Sequential mutations in an antibody Fv directed at a sigma factor 70 region 1.1 domain

The surface covered by the binder was a largely helical face of a small bacterial protein, the RNA polymerase sigma factor 70 region 1.1 domain-containing protein from an unclassified Candidatus Eisenbacteria. It combined greasy side chains with a cluster of acidic ones. The binder was an antibody Fv, and its residues are numbered sequentially along each chain. Every structure and binding effect reported here was computed; nothing was measured.

Target sequence: MVRLGKEDAEQLLKGKTPREIYEIVRDRVSKAPDASINDFFETLDWVVKEGYATEEELEAVEEENN

Starting design, VH and VL: VH: QVQLVQSGAEVKKPGSSVKVSCKASGGTVSNLIISWVRQAPGQGLEWMGWILEFLSKINYAQKFQGRVIITADESSNTAYMELNSLKSEDTAVYYCAKLSIDKESILRSGLTFYFGIWGQGTMVTVSS VL: DIVLTQTPLSLPVSLGDQASISCRSSQSLLDSDGINHLHWYLQKPGQSPKLLIYKASTRASGVPDRFSGSGSGTDFTLKISRVEAEDLGVYFCSQTLNLYSITFGAGTKLELK

Co-folded model of the target and the binder:
């Protein structure tokens, strides 16, 4: 599971740029053997819902990587 | 648009192995979900597995677990499927296909996947 | 594994006929977000399969509107309102609800009488 409690997420994501957040999520999903492709997208959705980045910011990062 | 071009036909003996390549263009192979699907002559479609190198995820159909190896090579922009311990019933056309992602946005649930782009197929014949 | 059962396995038609193909799933393909993870492909003779319909009812780009998909959960139908010669081939349903065990129906061959 790559989802975090509020306190743990704040610790991990505080002060990070959208690109740094995107790579943190990628790294956590890739390292968790039971995490799925769906978990990657659901975690990004959660990141935006909690206000750590905007949808537009994360889409821009994804487009740069492609 | 992404395109997938596969290696040429192969004739193999029972007990040997085959490695089929799938070269991507119009996209970076490590960012694509590359799936392998086979079709025996006159038969239906059978999913073998997929790889997404970006997330270091690989999954194999249970039937092929232990016999199939799927890899991706970023430097050549090519994915590979290797099938070991070949038998005559492995005679088939082998397809690579991009498993396309449909979602409302990068962030919303409602996510599904479908085979949006297919390679041309590679005939593998296993005979003595 | 989720078993997809297509009927009929062979569907002889005359050009201009309406055709109807069924795909029934051993488990519901409808998820909690209201998405049916059921897709239709057409394989014309000598060609790779091509996407026709995804999410049960959404036509892929370039697919004529004489093709329509319907159904939800376990029962799905593909209809062709007026069969043309280019529509002949084998139709497959497939599910991706379980991305770790993707399955296909056995196919329905649409062929001339």
């Amino acid at each position: 599971m790559v989802r975090l409690g509020k306190e743990d997420a704040e610790q991990l994501l505080k002060g990070k740029t959208p690109r740094e957040i995107y790579e943190i999520v990628r790294d956590r999903v890739s390292k968790a053997p039971d995490a799925s492709i769906n978990d990657f997208f659901e975690t990004l959705d959660w990141v935006v819902k909690e206000g750590y980045a905007t949808e537009e910011e994360l889409e821009a990062v994804e487009e740069e990587n492609n | 648009q992404v395109q997938l071009v596969q290696s040429g036909a192969e004739v193999k003996k029972p007990g040997s192995s085959v490695k089929v390549s799938c070269k991507a263009s119009g996209g970076t192979v490590s960012n694509l979900i590359i799936s392998w699907v086979r079709q025996a002559p006159g038969q239906g479609l059978e999913w073998m597995g997929w790889i997404l190198e970006f997330l270091s995820k690989i999954n194999y159909a249970q039937k092929f677990q232990g016999r199939v190896i799927i890899t991706a090579d970023e430097s050549s922009n090519t994915a590979y499927m290797e099938l070991n311990s070949l038998k005559s019933e492995d005679t088939a056309v082998y397809y690579c296909a991009k498993l396309s992602i449909d979602k409302e946005s990068i962030l919303r649930s409602g996510l599904t996947f479908y085979f949006g782009i297919w390679g041309q197929g590679t005939m593998v014949t296993v005979s003595s | 594994d989720i078993v997809l059962t297509q009927t009929p396995l062979s569907l002889p038609v005359s050009l201009g006929d309406q055709a109807s193909i069924s795909c029934r799933s051993s488990q519901s393909l409808l998820d909690s977000d209201g998405i049916n993870h059921l897709h239709w492909y057409l394989q014309k003779p000598g060609q790779s399969p091509k996407l026709l319909i995804y999410k049960a009812s959404t036509r892929a780009s370039g697919v004529p509107d004489r093709f329509s998909g319907s159904g939800s959960g376990t029962d799905f139908t593909l209809k062709i309102s007026r069969v043309e010669a280019e529509d002949l081939g084998v139709y497959f349903c497939s599910q991706t609800l379980n991305l770790y065990s993707i399955t296909f129906g056995a196919g329905t061959k649409l062929e001339l009488k």

In the modelled starting complex, VH dominated the contact. I33, W50, L52 and F113 of VH met target I37, while VH F54 and L55 lay against target R26 and F40. VH K57 hydrogen-bonded to the target backbone at V29, A32 and A35, and VH N31 to that at N65. CDR-H3 covered target F41, L44 and L58 and the acidic residues D45, E55, E59 and E62. From VL, only Y100 made a steady contact, with target S36. Each mutant below was built on the incumbent, the best design up to that point; the starting design was the first.

1. The first mutant carried L107R + F113Y, both in CDR-H3 of VH. L107 had packed against target L44, D45, V48 and E55, and F113 against target I37. The L107R + F113Y variant was predicted to gain affinity, and it became the incumbent. R107 formed salt bridges with target D45 and E55, although target K49, of like charge, was close. Y113 kept I37 and added a hydrogen bond to target N38. The new polar contacts probably helped, but the pair did not show which mutation mattered more.

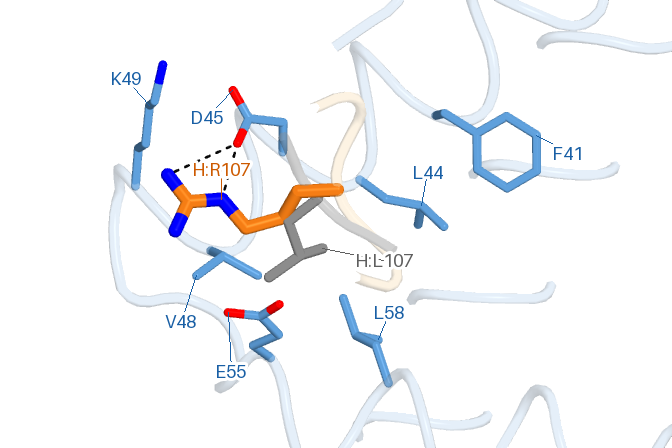
VH L107R, with the old side chain in gray, the new one in orange and target residues, including D45, K49 and E55, in blue. These views use one predicted model apiece and draw its polar contacts as dashes; the text goes by what most predictions agree on, which may be fewer bonds.

2. The next mutant joined S56D in CDR-H2 to Y113R in CDR-H3, both in VH. S56 had only grazed target S30, whereas Y113 packed on target I37 and N38 and hydrogen-bonded to N38. Model output for S56D + Y113R: severely impaired binding to the target. The incumbent was retained. The complex could not be placed with confidence, so no new contacts could be read. One plausible cause was the exchange of an aromatic ring for a charged chain beside greasy I37.

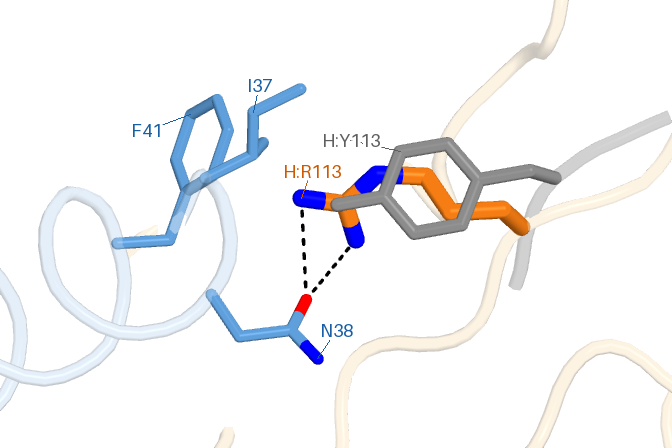
VH Y113R near target I37, N38 and F41.

3. F54I in CDR-H2 of VH was combined with L99I in CDR-L3 of VL. F54 had packed on target Y22, R26 and F40, with its backbone hydrogen-bonded to R26; VL L99 had no steady contact. When it came to F54I + L99I, predicted binding to the target got far worse, and the incumbent stood. I54 made only faint contact with Y22, R26, S30 and F40, while VL I99 gained I37. VH S105 also lost its hydrogen bond to target E55. The smaller, non-aromatic I54 probably filled the site less well.

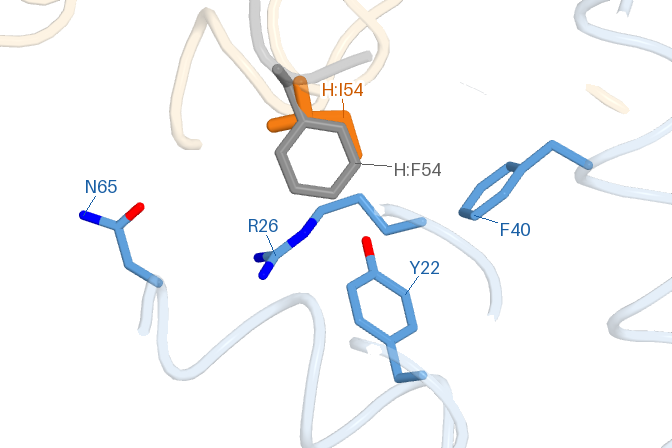
VH F54I near target Y22, R26, F40 and N65.

4. I33F in CDR-H1 and R108H in CDR-H3 were both VH mutations. I33 had packed on target I37, and R108 had touched nothing steadily. Predicted binding of the target by this binder after I33F + R108H deteriorated, leaving the incumbent in place. F33 still packed on I37 and H108 remained without a steady contact. Elsewhere, VH S105 lost its hydrogen bond to target E55, and VH I106 lost L44 and L58. The bulkier F33 may have disturbed the fit, but the contacts did not settle the matter.

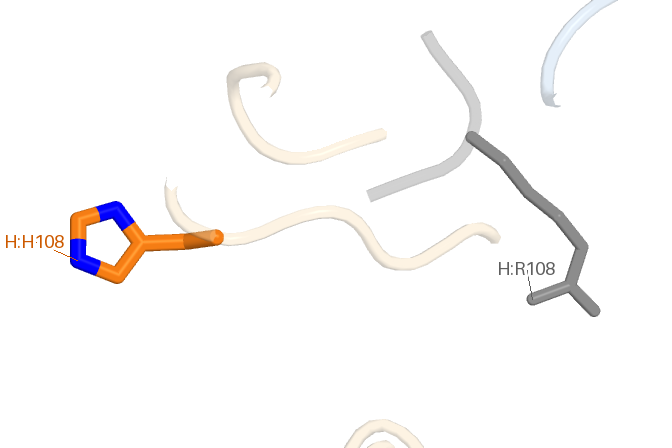
VH R108H, with the old binder laid onto the new pose; no target residue is close enough to be drawn.

5. F54Y in CDR-H2 was paired with S105T in CDR-H3, again in VH. F54 had packed on target Y22, R26 and F40, and S105 had packed on and hydrogen-bonded to target E55. In effect, F54Y + S105T pushed predicted binding downward, and the incumbent was kept. Y54 gained hydrogen bonds to target E23 and N65 but no longer packed on F40; T105 scarcely met E55. The added polar contacts apparently did not repay what was lost, though the two mutations could not be separated.

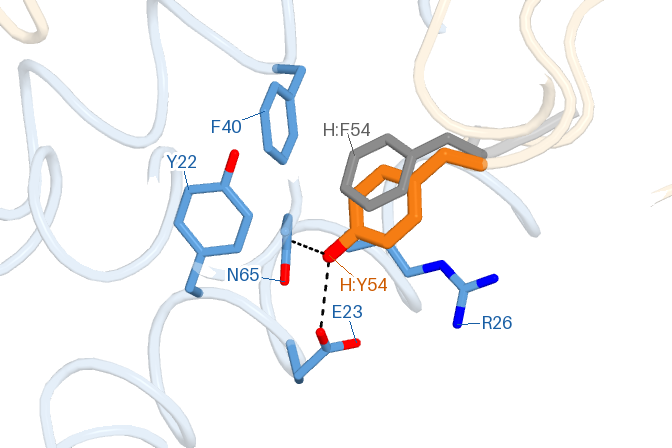
VH F54Y near target Y22, E23, R26, F40 and N65.

6. The mutant R107Q + Y113R altered two CDR-H3 positions of VH. R107 had held salt bridges to target D45 and E55, and Y113 had packed on target I37 and N38 with a hydrogen bond to N38. In the R107Q + Y113R variant, the binder's modelled hold on the target was far weaker, so the incumbent remained. Q107 made only marginal contact with D45. R113 kept the N38 hydrogen bond but lost I37. Giving up the ring on I37 was a likely contributor; the share due to R107Q was unclear.

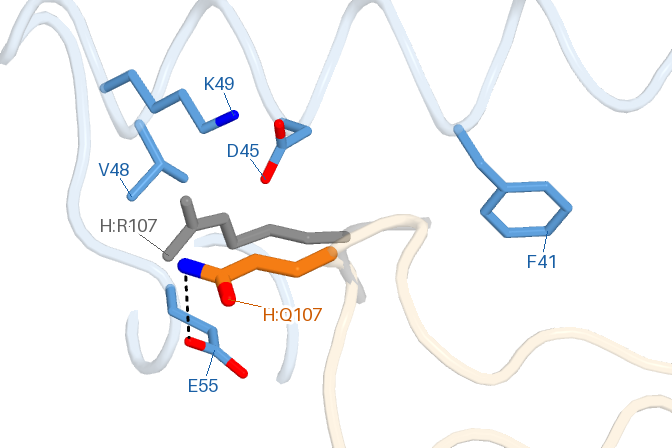
VH R107Q near target F41, D45, V48, K49 and E55.

7. L55Y in CDR-H2 and I101R in CDR-H3 of VH were introduced together. L55 had packed on target R26, V29, I37 and F40, and I101 on target F41. The L55Y + I101R variant was predicted to lose a great deal of affinity, and the incumbent was unchanged. No reliable placement of the mutant emerged, so its contacts were unknown. Extra bulk at one greasy contact and a charge at another offered a plausible explanation, without showing which did more harm.

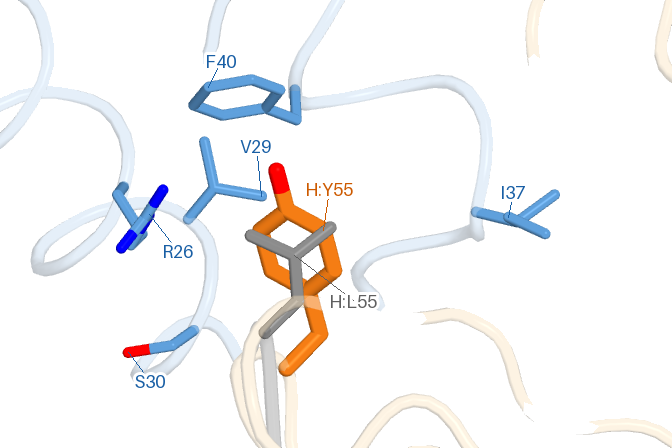
VH L55Y near target R26, V29, S30, I37 and F40.

8. I106G + R108F changed two nearby positions in CDR-H3 of VH. I106 had packed on target L44, L58, E59 and E62, with a backbone hydrogen bond to E59, while R108 had made no steady contact. Model output for I106G + R108F: improved binding to the target. Both mutations entered the incumbent. G106 only skimmed target E55, but F108 packed on target F41, L44, D45, V48, E55, L58 and E59. The large aromatic side chain probably more than replaced the greasy contact given up by I106.

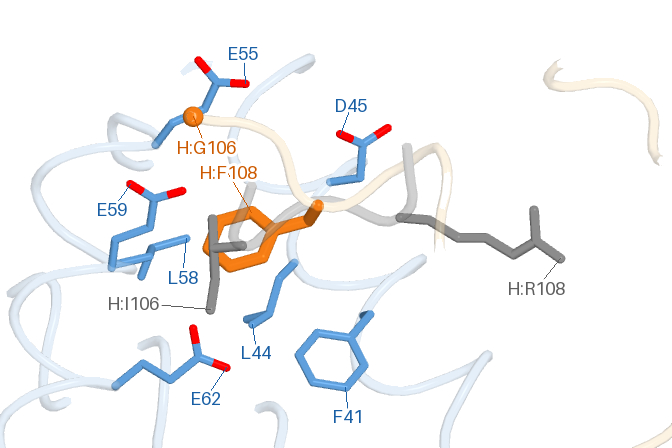
VH R108F and I106G near target F41, L44, D45, E55, L58, E59 and E62.

9. K103R + F108R placed two arginines in CDR-H3 of VH. K103 had lightly touched target E59, and F108 had packed across target F41, L44, D45, V48, E55, L58 and E59. With K103R + F108R, predicted binding to the target got worse, and neither mutation was adopted. R103 packed on F41 and formed a salt bridge with D45. R108 kept only D45, by packing and a backbone hydrogen bond. The new charge pairing probably did not compensate for the lost greasy contacts of F108.

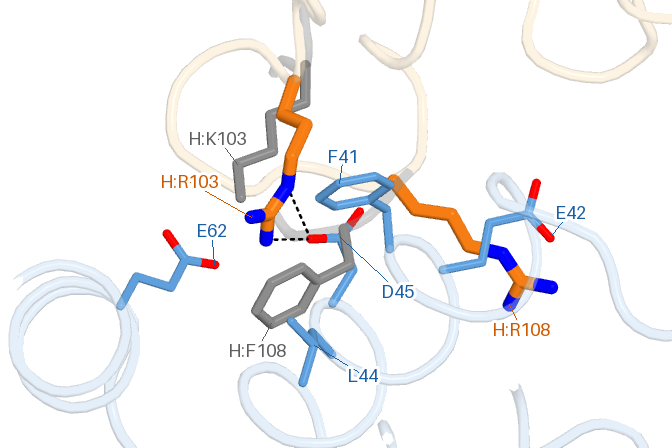
VH F108R and K103R, with the old binder laid onto the new pose, near target F41, E42, L44, D45 and E62.

10. S56T in CDR-H2 and G106D in CDR-H3 were tested together in VH. S56 had brushed target S30, and G106 had brushed target E55. Predicted binding of the target by this binder after S56T + G106D remained comparable, and the incumbent was left as it was. T56 and D106 made the same slight contacts as before. Nearby, VH S109 gained F41 and E42, while VH F108 lost D45 and V48. Gains and losses may simply have balanced, since both mutated positions lay at the margin of the contact.

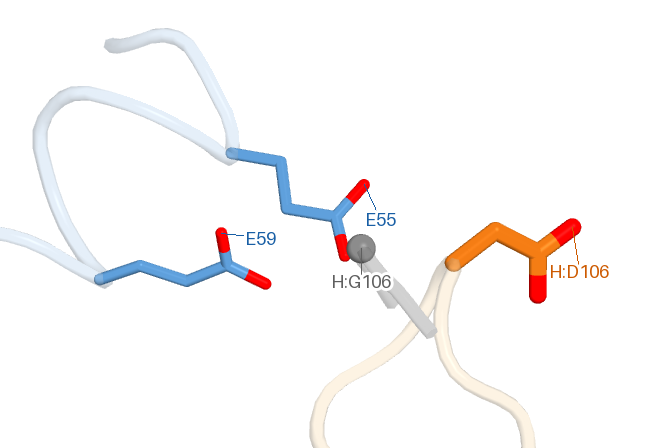
VH G106D near target E55 and E59.

11. L52P in CDR-H2 was joined to F108I in CDR-H3, both in VH. L52 had packed on target I37, and F108 had spread over target F41, L44, D45, V48, E55, L58 and E59. L52P + F108I pushed predicted binding sharply downward, and the incumbent held. The modelled pose was too uncertain to yield contacts. Proline restricts the backbone, and isoleucine is smaller than phenylalanine and lacks its ring; either change could have contributed.

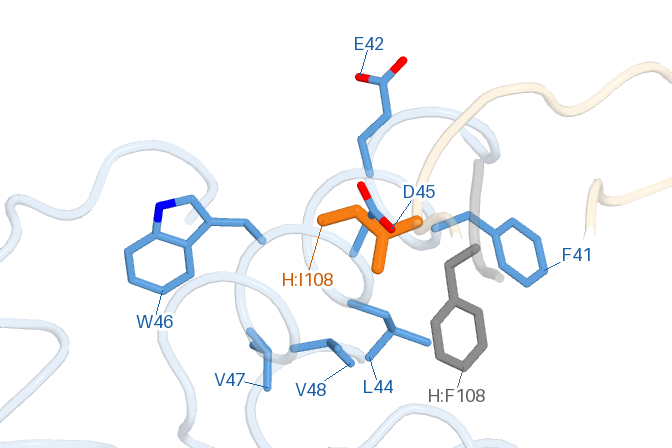
VH F108I, with the variant laid onto the earlier design's pose, near target F41, E42, L44, D45, W46, V47 and V48.

12. G106T in CDR-H3 of VH was combined with Y100F in CDR-L3 of VL. G106 had made slight contact with target E55, and VL Y100 with target S36. In the G106T + Y100F variant, the binder's predicted hold on the target was weaker, so the incumbent carried on. T106 packed on target E59, and VL F100 still only grazed S36. VH L55 lost a backbone hydrogen bond to target S30, and VH F108 lost V48. These modest shifts did not clearly explain the result.

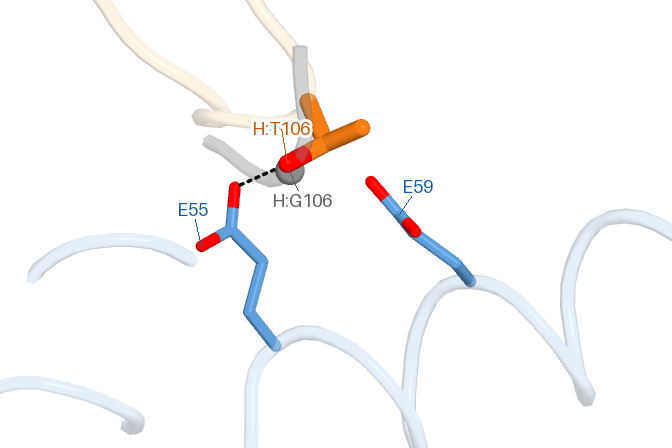
VH G106T near target E55 and E59.

13. L52Y in CDR-H2 and K103R in CDR-H3 were both VH mutations. L52 had packed on target I37, and K103 had barely reached target E59. The L52Y + K103R variant was predicted to gain affinity, and both mutations joined the incumbent. Y52 still packed on I37, while R103 formed salt bridges with target E59 and E62. Pairing a positive charge with two acidic residues was the most visible change and a reasonable explanation, although any contribution from Y52 could not be excluded.

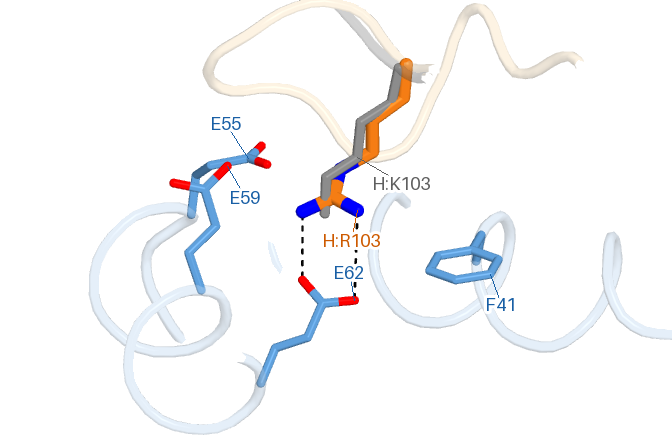
VH K103R near target F41, E55, E59 and E62.

14. F54D + Y113S altered CDR-H2 and CDR-H3 of VH. F54 had packed on target Y22, R26 and F40, and Y113 had packed on target I37 and N38 with a hydrogen bond to N38. Model output for F54D + Y113S: severely impaired binding to the target. The incumbent persisted. D54 formed a salt bridge with R26, but S113 had no steady contact, and VH L55 lost its backbone hydrogen bond to S30. One salt bridge probably could not make up for two missing aromatic rings.

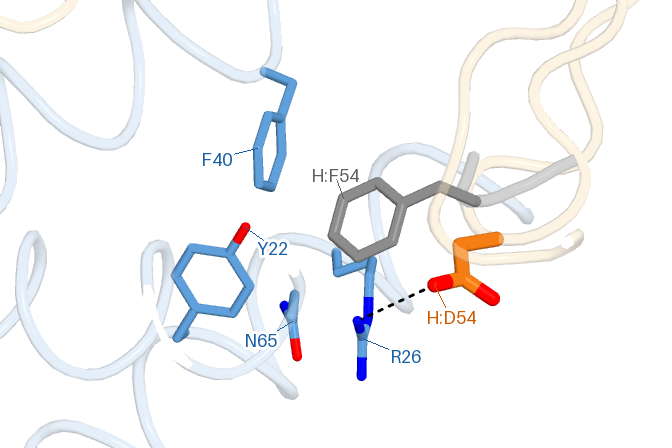
VH F54D near target Y22, R26, F40 and N65.

15. R103E + G106Y changed two CDR-H3 positions of VH. R103 had formed salt bridges with target E59 and E62, and G106 had skimmed E55 and E59. With R103E + G106Y, predicted binding to the target got far worse, and the incumbent was not replaced. E103 made only slight contact with target F41, Y106 hardly touched E55, and VH F108 lost V48 and E55. A negative charge facing an acidic patch was probably unfavorable, though the bulk of Y106 may also have contributed.

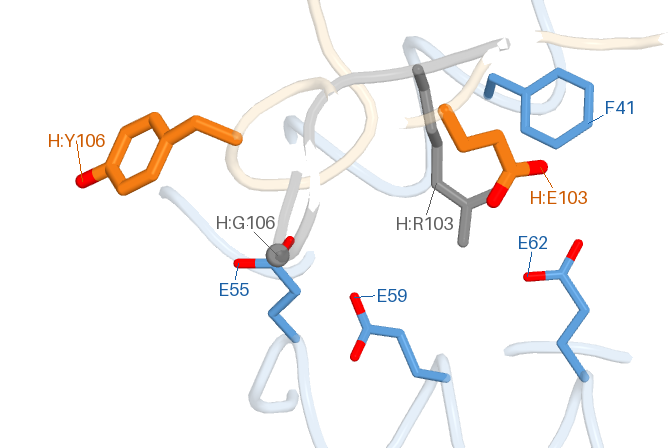
VH R103E and G106Y near target F41, E55, E59 and E62.

16. F54D in CDR-H2 was combined with G106Y in CDR-H3, both in VH. F54 had packed on target Y22, R26 and F40, and G106 had lightly touched E55 and E59. Predicted binding of the target by this binder after F54D + G106Y deteriorated markedly, and the incumbent was preserved. D54 only grazed R26, and Y106 only grazed E55. VH R103 gained a salt bridge with D45, but VH F108 lost F41 and L58. Loss of the greasy ring at position 54 was a likely factor, with G106Y a possible second.

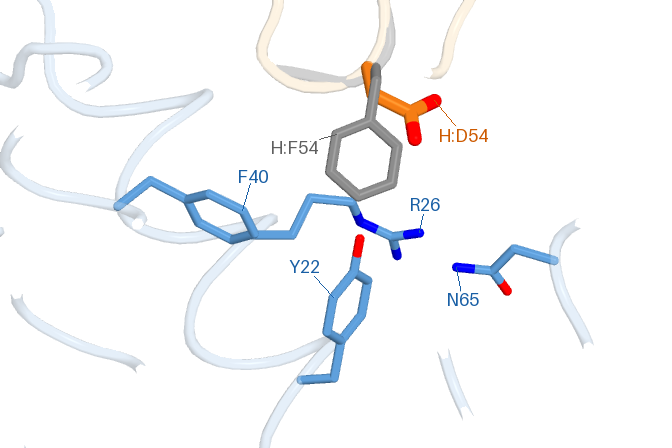
VH F54D near target Y22, R26, F40 and N65.

17. R107S + G110P lay in CDR-H3 of VH. By this stage R107 contributed only a backbone hydrogen bond to target E55, and G110 had no steady contact. R107S + G110P pushed predicted binding upward, and both mutations passed into the incumbent. S107 barely met D45 and E55, and P110 touched nothing steadily. However, the backbones of VH F108 and S109 now hydrogen-bonded to D45, as did the S109 side chain. Proline may have steadied the loop in a favorable shape, but the pair left this unproven.

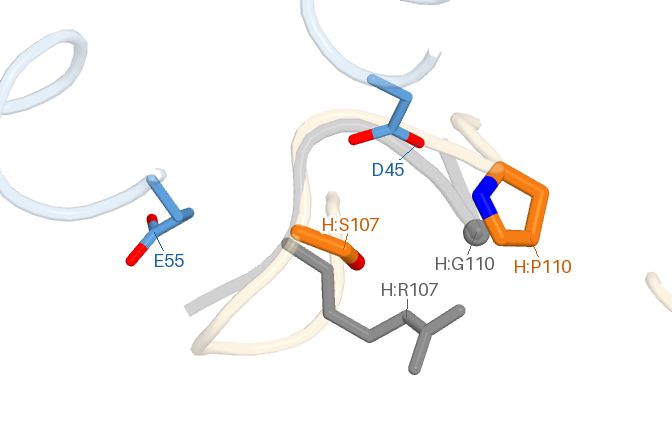
VH R107S and G110P near target D45 and E55.

18. R103H + F108Y again changed CDR-H3 of VH. R103 had formed salt bridges with target E59 and E62, and F108 had packed on target F41, L44, D45, E55, L58 and E59, with a backbone hydrogen bond to D45. In the R103H + F108Y variant, the binder's modelled hold on the target was weaker, and the incumbent was kept. H103 made a single hydrogen bond to E59. Y108 retained most of its packing and added a hydrogen bond to E59. Histidine is less dependably charged than arginine, which may explain the loss.

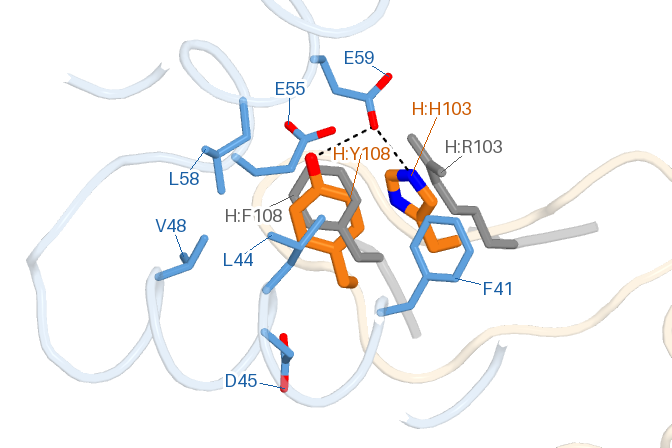
VH F108Y and R103H near target F41, L44, D45, V48, E55, L58 and E59.

The best design overall was therefore the mutant from paragraph 17. It carried L52Y, K103R, I106G, R107S, R108F, G110P and F113Y in VH, with VL unchanged, and was predicted to bind far better than the starting design.

Final design, VH and VL: VH: QVQLVQSGAEVKKPGSSVKVSCKASGGTVSNLIISWVRQAPGQGLEWMGWIYEFLSKINYAQKFQGRVIITADESSNTAYMELNSLKSEDTAVYYCAKLSIDRESGSFSPLTYYFGIWGQGTMVTVSS VL: DIVLTQTPLSLPVSLGDQASISCRSSQSLLDSDGINHLHWYLQKPGQSPKLLIYKASTRASGVPDRFSGSGSGTDFTLKISRVEAEDLGVYFCSQTLNLYSITFGAGTKLELK

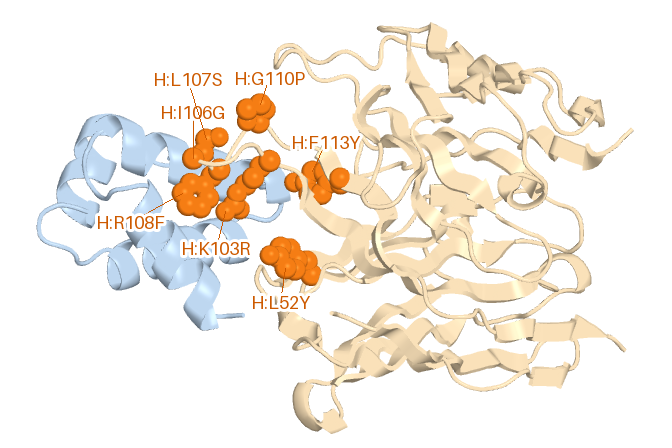
The whole final complex, with the target in pale blue, the binder in pale orange and the side chains that differ from the start as orange spheres.

What this target wants from a binder

The predictions favored a VH-centered interface with greasy, largely aromatic anchors and a positive charge near the acidic patch. Because every mutant carried two mutations, these lessons remain provisional.

At position 54, phenylalanine suited target Y22, R26 and F40; every pair that replaced it, with isoleucine, tyrosine or aspartate, was predicted to be worse. Phenylalanine also looked best at 108, over target F41, L44 and L58: arginine, isoleucine and tyrosine all appeared in weaker pairs. At 113, tyrosine served both I37 and N38, whereas pairs with arginine or serine fared far worse.

At 103, arginine suited target E59 and E62. Glutamate and histidine there came with losses, and arginine itself did not rescue the pair that removed F108. Position 52 accepted tyrosine against I37, while proline was part of a pair that failed badly.

Position 106 seemed best left small: aspartate was neutral in its pair, but threonine and tyrosine accompanied losses. Position 107 was less clear, since arginine and serine each arrived in an improved pair and glutamine in a much poorer one. There, the backbone contacts of neighboring 108 and 109 with D45 may matter more than the side chain.

The predictions advise against placing acidic groups near E59 and E62, trading greasy contacts for isolated polar ones, or disturbing L55 and I101, whose joint replacement was costly. VL contributed little, and the few mutations tried there gave no clear guidance.